# Designing an antibody against a helix-turn-helix regulator

A phenylalanine sits on a helix at the heart of this site, with isoleucines, arginines and a lysine around it. It belongs to the target, a helix-turn-helix transcriptional regulator from Lactobacillales. The binder is an antibody Fv, numbered sequentially along each chain. Every structure here, and every gain, loss or tie, is computed rather than measured.

Target: MYTKEGDNINSILKNSSIKRYRQFAGYTQKSLSSELNIPLSTYRQKEQGRTSFSDNEKEKIKAIFSRKIGRVTIDDIFFN

Starting design: VH: QVQLVQSGAEVKKPGSSVKVSCKASGYNISNSYIHWVRQAPGQGLEWIGYILPYLGYLEYNQKFKDKATITADESTNTAYMELSSLRSEDTAVYYCAREPSLRLYWGQGTLVTVSS VL: DIQMTQSPSTLSASVGDRVTITCSASSSVDFVHWYQQKPGKAPKLLIYTTSSLQSGVPARFSGSGSGTEFTLTISSLQPDDFATYYCHQYYYRTYTFGQGTKVEVK

The two are predicted to dock like this:
Amino acid sequence: MYTKEGDNINSILKNSSIKRYRQFAGYTQKSLSSELNIPLSTYRQKEQGRTSFSDNEKEKIKAIFSRKIGRVTIDDIFFN
Amino acid sequence: QVQLVQSGAEVKKPGSSVKVSCKASGYNISNSYIHWVRQAPGQGLEWIGYILPYLGYLEYNQKFKDKATITADESTNTAYMELSSLRSEDTAVYYCAREPSLRLYWGQGTLVTVSS
Amino acid sequence: DIQMTQSPSTLSASVGDRVTITCSASSSVDFVHWYQQKPGKAPKLLIYTTSSLQSGVPARFSGSGSGTEFTLTISSLQPDDFATYYCHQYYYRTYTFGQGTKVEVK
């Protein structure tokens, strides 16, 4: 089922994992880890929930995802 | 290797429609945005819209909302764009492009010619 | 919407020249991409994220800029570089190309 243009993308992503947000932003794990300047293996562990993102990484991820998705919050991505 | 192969050139009369296909190989079409961009003869690039096939999420340039319909068929790994009510100013090369990591990688283009 | 304006629209140059093309955004953007297009061919990515060279692109191409002003530079123009160049950006629902800069033989 396709959603209309202008549908609330935040409702589509509600309760979604950071993986889903990353996919909607158009990033692979490799390209996002590169933009964050962290090793791919480190990014994978953080995305899996095995280790935490730093506050600086969370702010960067929010900014990166907002470019494509529109306004998203730290809570939307990391605490839903 | 990743490739987008578009359907062949079309010659159409005014008032008709055309459906251009964009078949992906080397990756699953669901994994990235597919964009459509047009280029009229001697002109620059105009963004038409995109689809994210996995979620069926669509965005259109306002200019093209009543002209273009973008769809995807994940089972054949193919995206489509249909142009309706063709007029001579719709003569252009139409490109599909995939967008991994916020950049565009382009198909070879499809020339659509609209003439009486 | 953010408008992208390239300068110049057409540039006549000789092999060996240093060529600079600018792209101005109507409001601040994080970065731009640069594409090369030859007649009858699809655009090809040259520079992504303002300054990073795409794989297979010669080192004579470079990009720089921030905010509203971005440049593409060809340090020593080669015969293969006569083409049209487009800057491209996006910011939430805004996918905008510059109008293009045609680099042609003098």
């Amino acid at each position: 089922m396709y959603t209309k243009e202008g549908d609330n993308i935040n409702s589509i992503l509600k309760n979604s994992s950071i993986k889903r947000y990353r996919q909607f932003a158009g990033y692979t794990q490799k390209s996002l880890s590169s933009e964050l300047n962290i090793p791919l293996s480190t990014y994978r562990q953080k995305e899996q929930g095995r280790t935490s993102f730093s506050d600086n990484e969370k702010e960067k991820i929010k900014a990166i995802f907002s470019r494509k998705i529109g306004r998203v919050t730290i809570d939307d991505i990391f605490f839903n | 290797q990743v490739q987008l192969v578009q359907s062949g050139a079309e010659v159409k009369k005014p008032g008709s429609s055309v459906k251009v296909s964009c078949k992906a190989s080397g990756y699953n079409i669901s994994n990235s945005y597919i964009h459509w961009v047009r280029q009229a003869p001697g002109q620059g690039l105009e963004w038409i819209g995109y689809i994210l096939p996995y979620l069926g999420y669509l965005e259109y340039n306002q200019k093209f909302k009543d002209k273009a319909t973008i769809t995807a068929d994940e089972s054949t790994n193919t995206a489509y764009m249909e142009l309706s009510s063709l007029r001579s100013e719709d003569t252009a090369v139409y490109y599909c492009a995939r967008e991994p990591s916020l950049r565009l990688y382009w198909g070879q283009g499809t020339l659509v010619t609209v003439s009486s | 919407d953010i408008q992208m304006t390239q300068s110049p629209s057409t540039l006549s140059a000789s092999v060996g020249d240093r060529v600079t093309i600018t792209c101005s955004a109507s409001s601040s953007v994080d970065f731009v991409h640069w594409y090369q297009q030859k007649p009858g061919k699809a655009p090809k990515l040259l520079i992504y994220t303002t300054s990073s060279l795409q794989s297979g692109v010669p080192a004579r191409f470079s990009g720089s800029g921030s905010g509203t002003e971005f440049t593409l530079t060809i340090s020593s123009l080669q015969p293969d570089d006569f083409a049209t160049y487009y800057c491209h950006q996006y910011y939430y629902r805004t996918y905008t190309f510059g109008q293009g800069t045609k680099v042609e033989v003098k």

Initially, heavy-chain CDR-H2 covers the target's Phe24, heavy-chain Glu99 forms a salt bridge with its Lys68, and light-chain Asp30 forms another with its Arg67. Each round is compared with the baseline, the best design so far.

## Round 1: heavy-chain I51M

What does a more flexible side chain do in CDR-H2? Predicted binding is essentially unchanged. Methionine lies against the target's Tyr2 as isoleucine does, suggesting that either hydrophobic shape serves. The baseline stays.

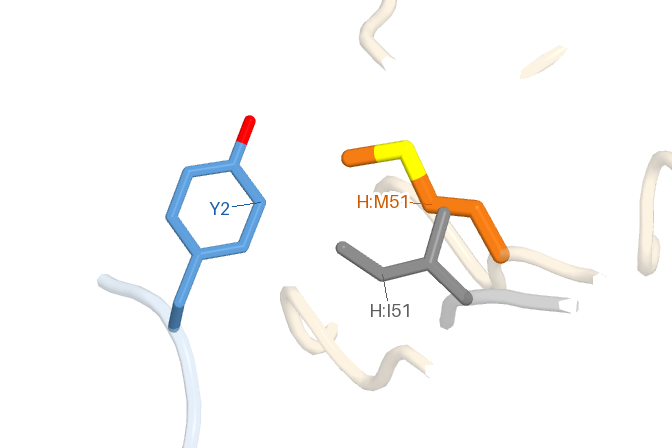
Heavy-chain I51M beside target Tyr2, with the old side chain gray, the new one orange and target residues blue. These views use one predicted model apiece and draw its polar contacts as dashes; a bond that most other predictions lack is treated as absent in the text.

## Round 2: heavy-chain Y54L

Does trading a CDR-H2 ring for leucine matter? Predicted binding is stronger. Tyrosine rests on the target's Arg20, whereas leucine meets Gln23, where a compact nonpolar group may fit more comfortably. Y54L joins the baseline.

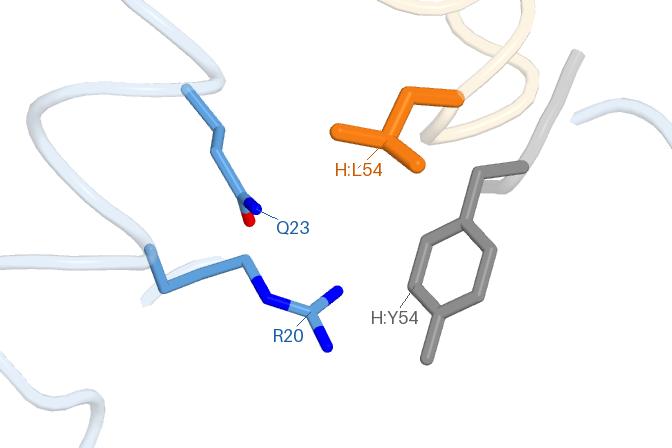
Heavy-chain Y54L with target Arg20 and Gln23.

## Round 3: heavy-chain L55F

And if the next residue gains a ring? The variant is a better predicted binder. Leucine touches the target's Gln23 and Phe24; phenylalanine keeps both and also reaches Ile12 and Arg20. Its broad face probably covers more of this helical patch. L55F is carried forward.

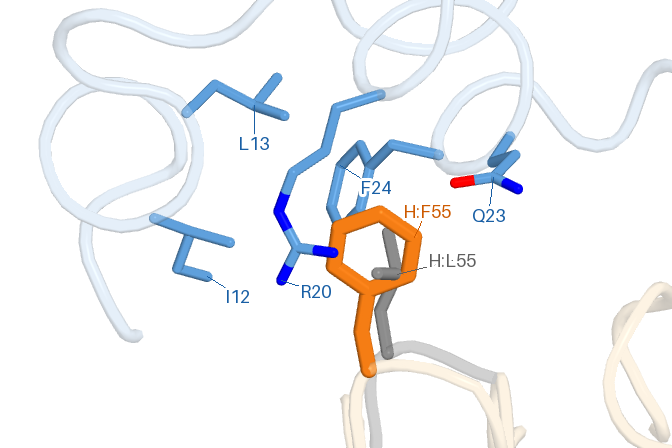
Heavy-chain L55F among target Ile12, Leu13, Arg20, Gln23 and Phe24.

## Round 4: heavy-chain Y33F, F55N and L58T

How do these replacements in CDR-H1 and CDR-H2 fare together? Predicted binding is far weaker, and no reliable pose emerges. They remove the hydroxyl from Tyr33, which hydrogen-bonds to the target's Phe24 backbone, take away the Phe55 ring, and shorten Leu58, which lies against target Tyr2. This round cannot apportion the blame, and none is kept.

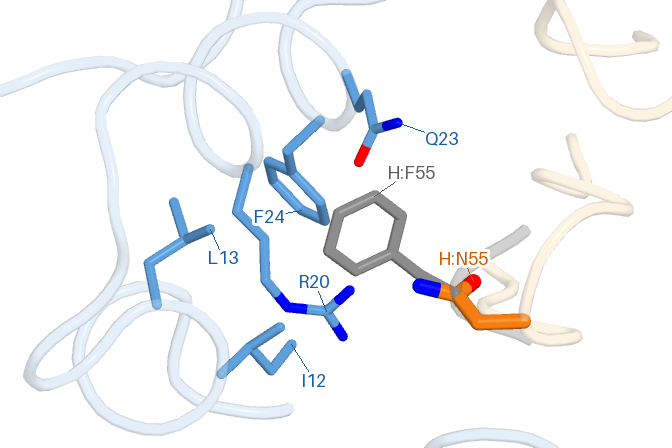
Heavy-chain F55N laid onto the earlier design's pose, with target Ile12, Leu13, Arg20, Gln23 and Phe24.

## Round 5: light-chain Y92N

What happens when a CDR-L3 tyrosine becomes a small amide? Predicted binding is about the same. Tyrosine covers the target's Ile69 and Gly70, while asparagine finds no lasting partner, so that packing seems dispensable. The baseline keeps tyrosine.

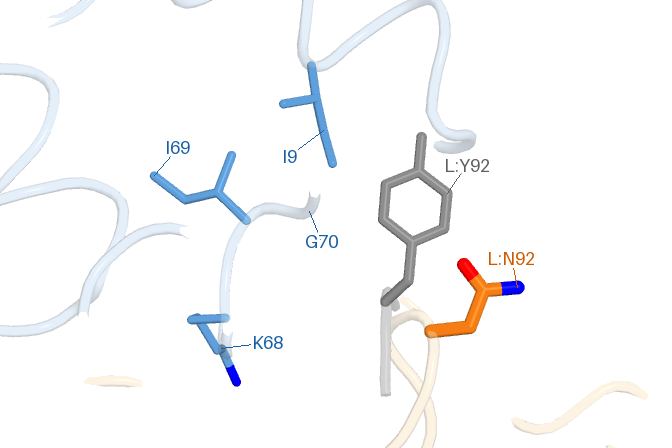
Light-chain Y92N with target Ile9, Lys68, Ile69 and Gly70.

## Round 6: heavy-chain L54D

Would a negative charge suit this CDR-H2 position? Predicted binding is reduced. Aspartate gives up leucine's packing on the target's Gln23 and only grazes Arg20. Without a salt bridge, little may repay the cost of drawing water away from the carboxylate. Leucine stays.

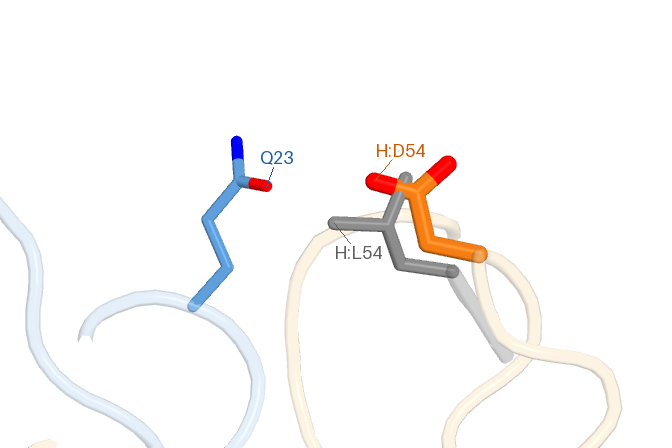
Heavy-chain L54D beside target Gln23.

## Round 7: heavy-chain F55M

Can methionine stand in for phenylalanine? This design is a poorer predicted binder. Methionine retains the target's Arg20 and Phe24 but loses Ile12 and Gln23. The pose shifts, and heavy-chain Gly56 loses its hydrogen bonds to target Thr3. Hydrophobicity alone appears insufficient, and the baseline stands.

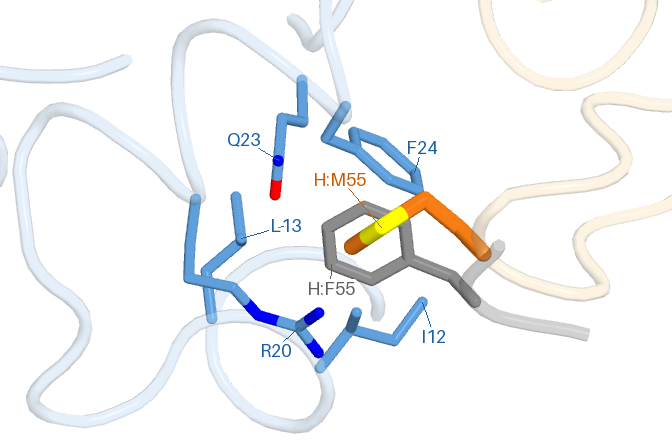
Heavy-chain F55M with target Ile12, Leu13, Arg20, Gln23 and Phe24.

## Round 8: heavy-chain E59F, light-chain Y92V and Y95R

What comes of changing CDR-H2 and CDR-L3 together? Predicted binding is much weaker. Heavy-chain Phe59 settles against the target's Glu5, which glutamate only brushes. Light-chain Val92 leaves target Ile69 and Gly70 and scarcely reaches Arg67. Light-chain Arg95 hydrogen-bonds, like the tyrosine before it, to target Lys68, now at the backbone. Its positive charge may be unwelcome there, but no replacement is isolated, and all are dropped.

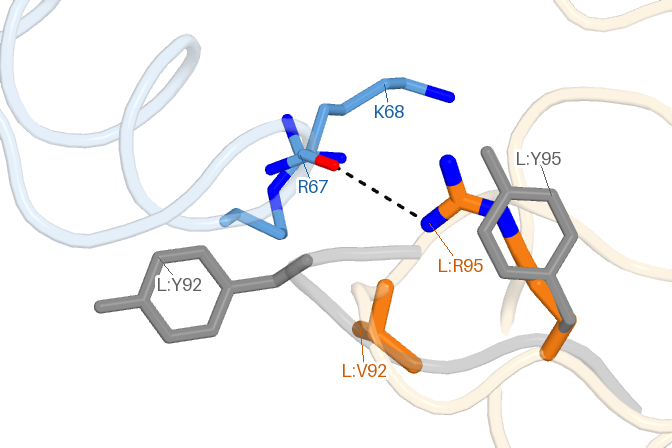
Light-chain Y92V and Y95R with target Arg67 and Lys68, the old binder laid onto the new pose.

## Round 9: heavy-chain F55S

How does a small polar residue do at this position? Predicted binding is greatly reduced. Serine still touches the target's Phe24 and gains a backbone hydrogen bond with Tyr2, but abandons Ile12, Arg20 and Gln23. The bond apparently cannot replace the lost coverage, so phenylalanine remains.

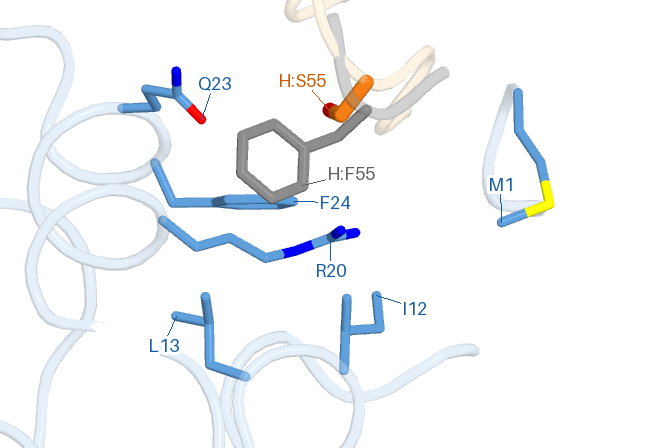
Heavy-chain F55S with target Met1, Ile12, Leu13, Arg20, Gln23 and Phe24.

## Round 10: heavy-chain E99P

What does proline do at the base of CDR-H3? It gives a far poorer predicted binder, with no dependable pose. Glutamate's salt bridge to the target's Lys68 becomes impossible, and proline may also distort the loop; either could explain the result. The baseline keeps glutamate.

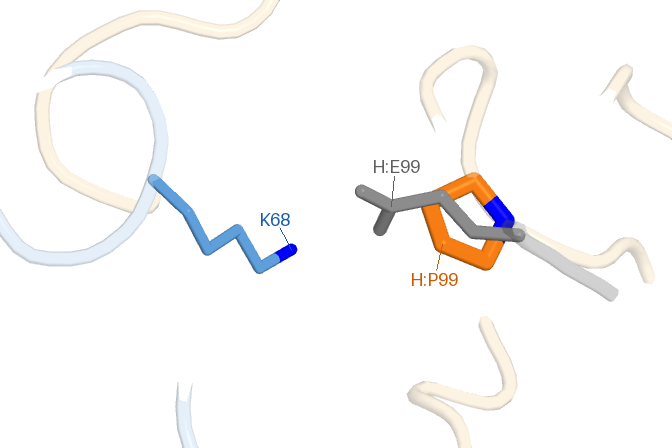
Heavy-chain E99P laid onto the earlier design's pose, beside target Lys68.

## Round 11: heavy-chain F55N

What does this replacement from round 4 do alone? Predicted binding is again far weaker. Of the ring's target partners, asparagine holds only Phe24, and heavy-chain Gly56 loses its bonds to target Thr3. F55N could therefore account for the earlier decline, though that does not clear its companions. It is discarded.

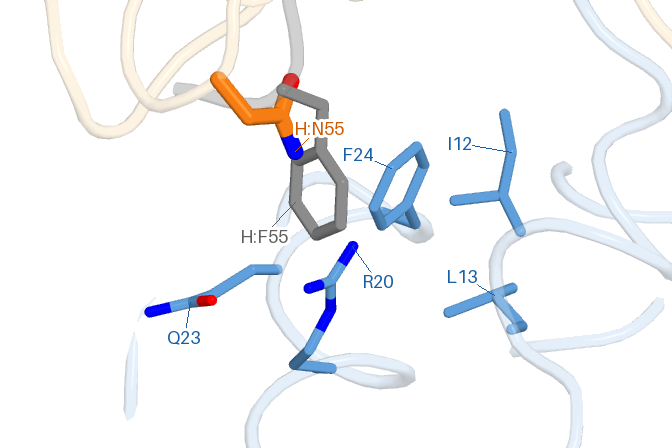
Heavy-chain F55N with target Ile12, Leu13, Arg20, Gln23 and Phe24.

## Round 12: light-chain Y95F

Does this CDR-L3 hydroxyl matter? Predicted binding is effectively unchanged. The hydrogen bond to the target's Lys68 disappears, and the residue's backbone bonds to target Tyr2 instead. Other contacts near the target's N-terminus rearrange, perhaps compensating. The baseline is retained.

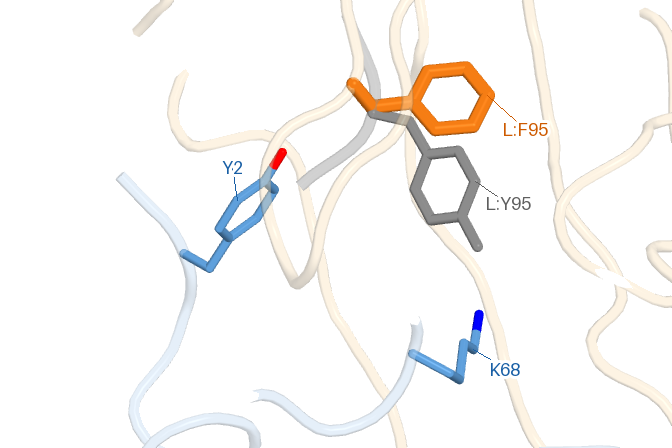
Light-chain Y95F with target Tyr2 and Lys68.

## Round 13: heavy-chain Y50Q, G56Y and P100L

What follows from these replacements across CDR-H2 and CDR-H3? Predicted binding is improved. Gln50 hydrogen-bonds to the target's Lys68, which tyrosine hardly reaches. Tyr56 trades glycine's backbone bonds with target Thr3 for packing on Tyr2. Leu100 skims target Gly26, Thr28 and Ser31, where proline has no steady contact. An amide suits lysine and one ring suits another, but the credit belongs to the set, and all three enter the baseline.

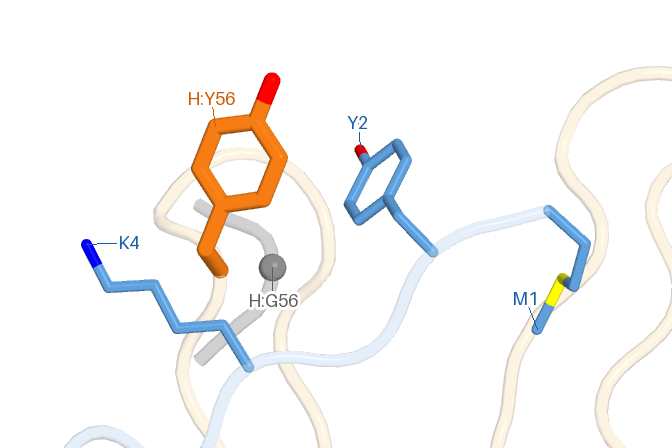
Heavy-chain G56Y with target Met1, Tyr2 and Lys4.

## Round 14: heavy-chain Y57D

Can aspartate take this CDR-H2 tyrosine's place? The result is a much poorer predicted binder. Tyrosine spans the target's Ile9, Ile12 and Phe24, while aspartate keeps only Phe24. Losing the ring and putting charge against a nonpolar surface probably both hurt. Tyrosine stays.

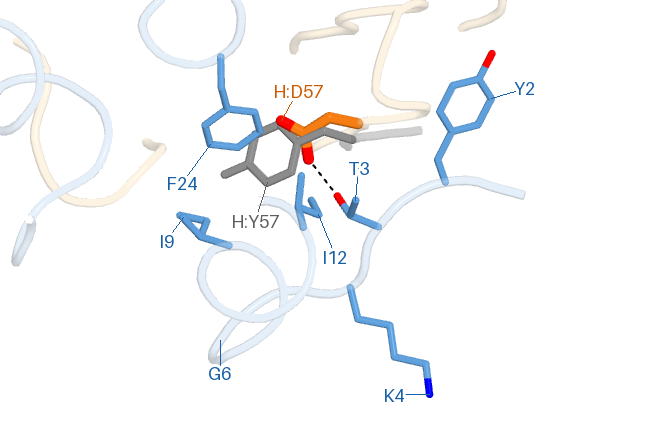
Heavy-chain Y57D with target Tyr2, Thr3, Lys4, Gly6, Ile9, Ile12 and Phe24.

## Round 15: light-chain Y92N

Does this replacement behave differently on the present baseline? Predicted binding is once more about level. Tyrosine now touches the target's Ile9, Ile69 and Gly70 and shares a backbone hydrogen bond with Arg67; asparagine sustains none of these. The contacts do not explain the tie, and the baseline stays.

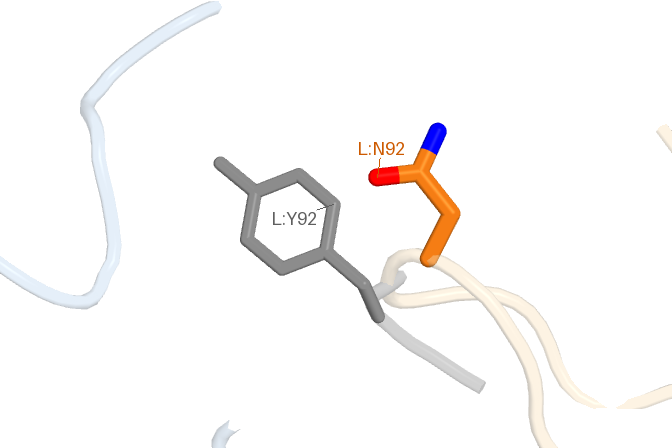
Light-chain Y92N, with the old binder laid onto the new pose and no target residue close enough to draw.

## What this target wants

The best design comes from round 13 and carries heavy-chain Y50Q, Y54L, L55F, G56Y and P100L. It is a far better predicted binder than the start, with a confidently modelled interface.

Final design: VH: QVQLVQSGAEVKKPGSSVKVSCKASGYNISNSYIHWVRQAPGQGLEWIGQILPLFYYLEYNQKFKDKATITADESTNTAYMELSSLRSEDTAVYYCARELSLRLYWGQGTLVTVSS VL: DIQMTQSPSTLSASVGDRVTITCSASSSVDFVHWYQQKPGKAPKLLIYTTSSLQSGVPARFSGSGSGTEFTLTISSLQPDDFATYYCHQYYYRTYTFGQGTKVEVK

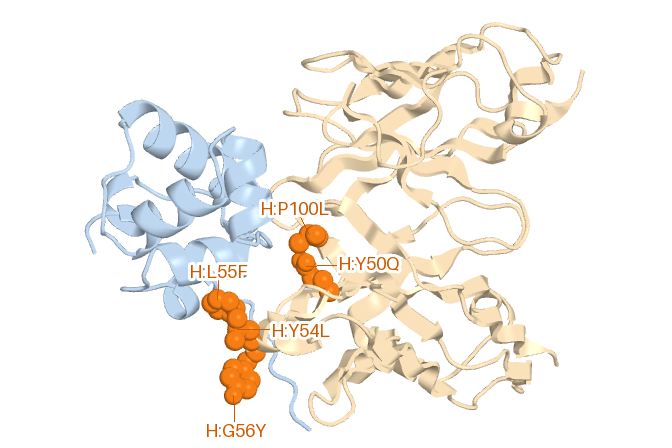
The final complex, with the target pale blue, the binder pale orange and side chains that differ from the start as orange spheres.

The predictions favor aromatic coverage around the target's Phe24. Heavy-chain Phe55 spans target Ile12, Leu13, Arg20, Gln23 and Phe24, and outperforms leucine, methionine, serine and asparagine. Heavy-chain Tyr57 extends that cover to target Ile9, while leucine is the preferred residue tried at heavy-chain 54.

They also favor keeping heavy-chain Glu99 paired with the target's Lys68. Heavy-chain Gln50, Tyr56 and Leu100 are supported only as a group, and light-chain Asp30's salt bridge to target Arg67 is present but untested. Heavy-chain 51 and light-chain 92 and 95 tolerate the single replacements tried.

On these predictions, the things to avoid are small polar residues at heavy-chain 55, aspartate at heavy-chain 54 or 57, and proline at heavy-chain 99.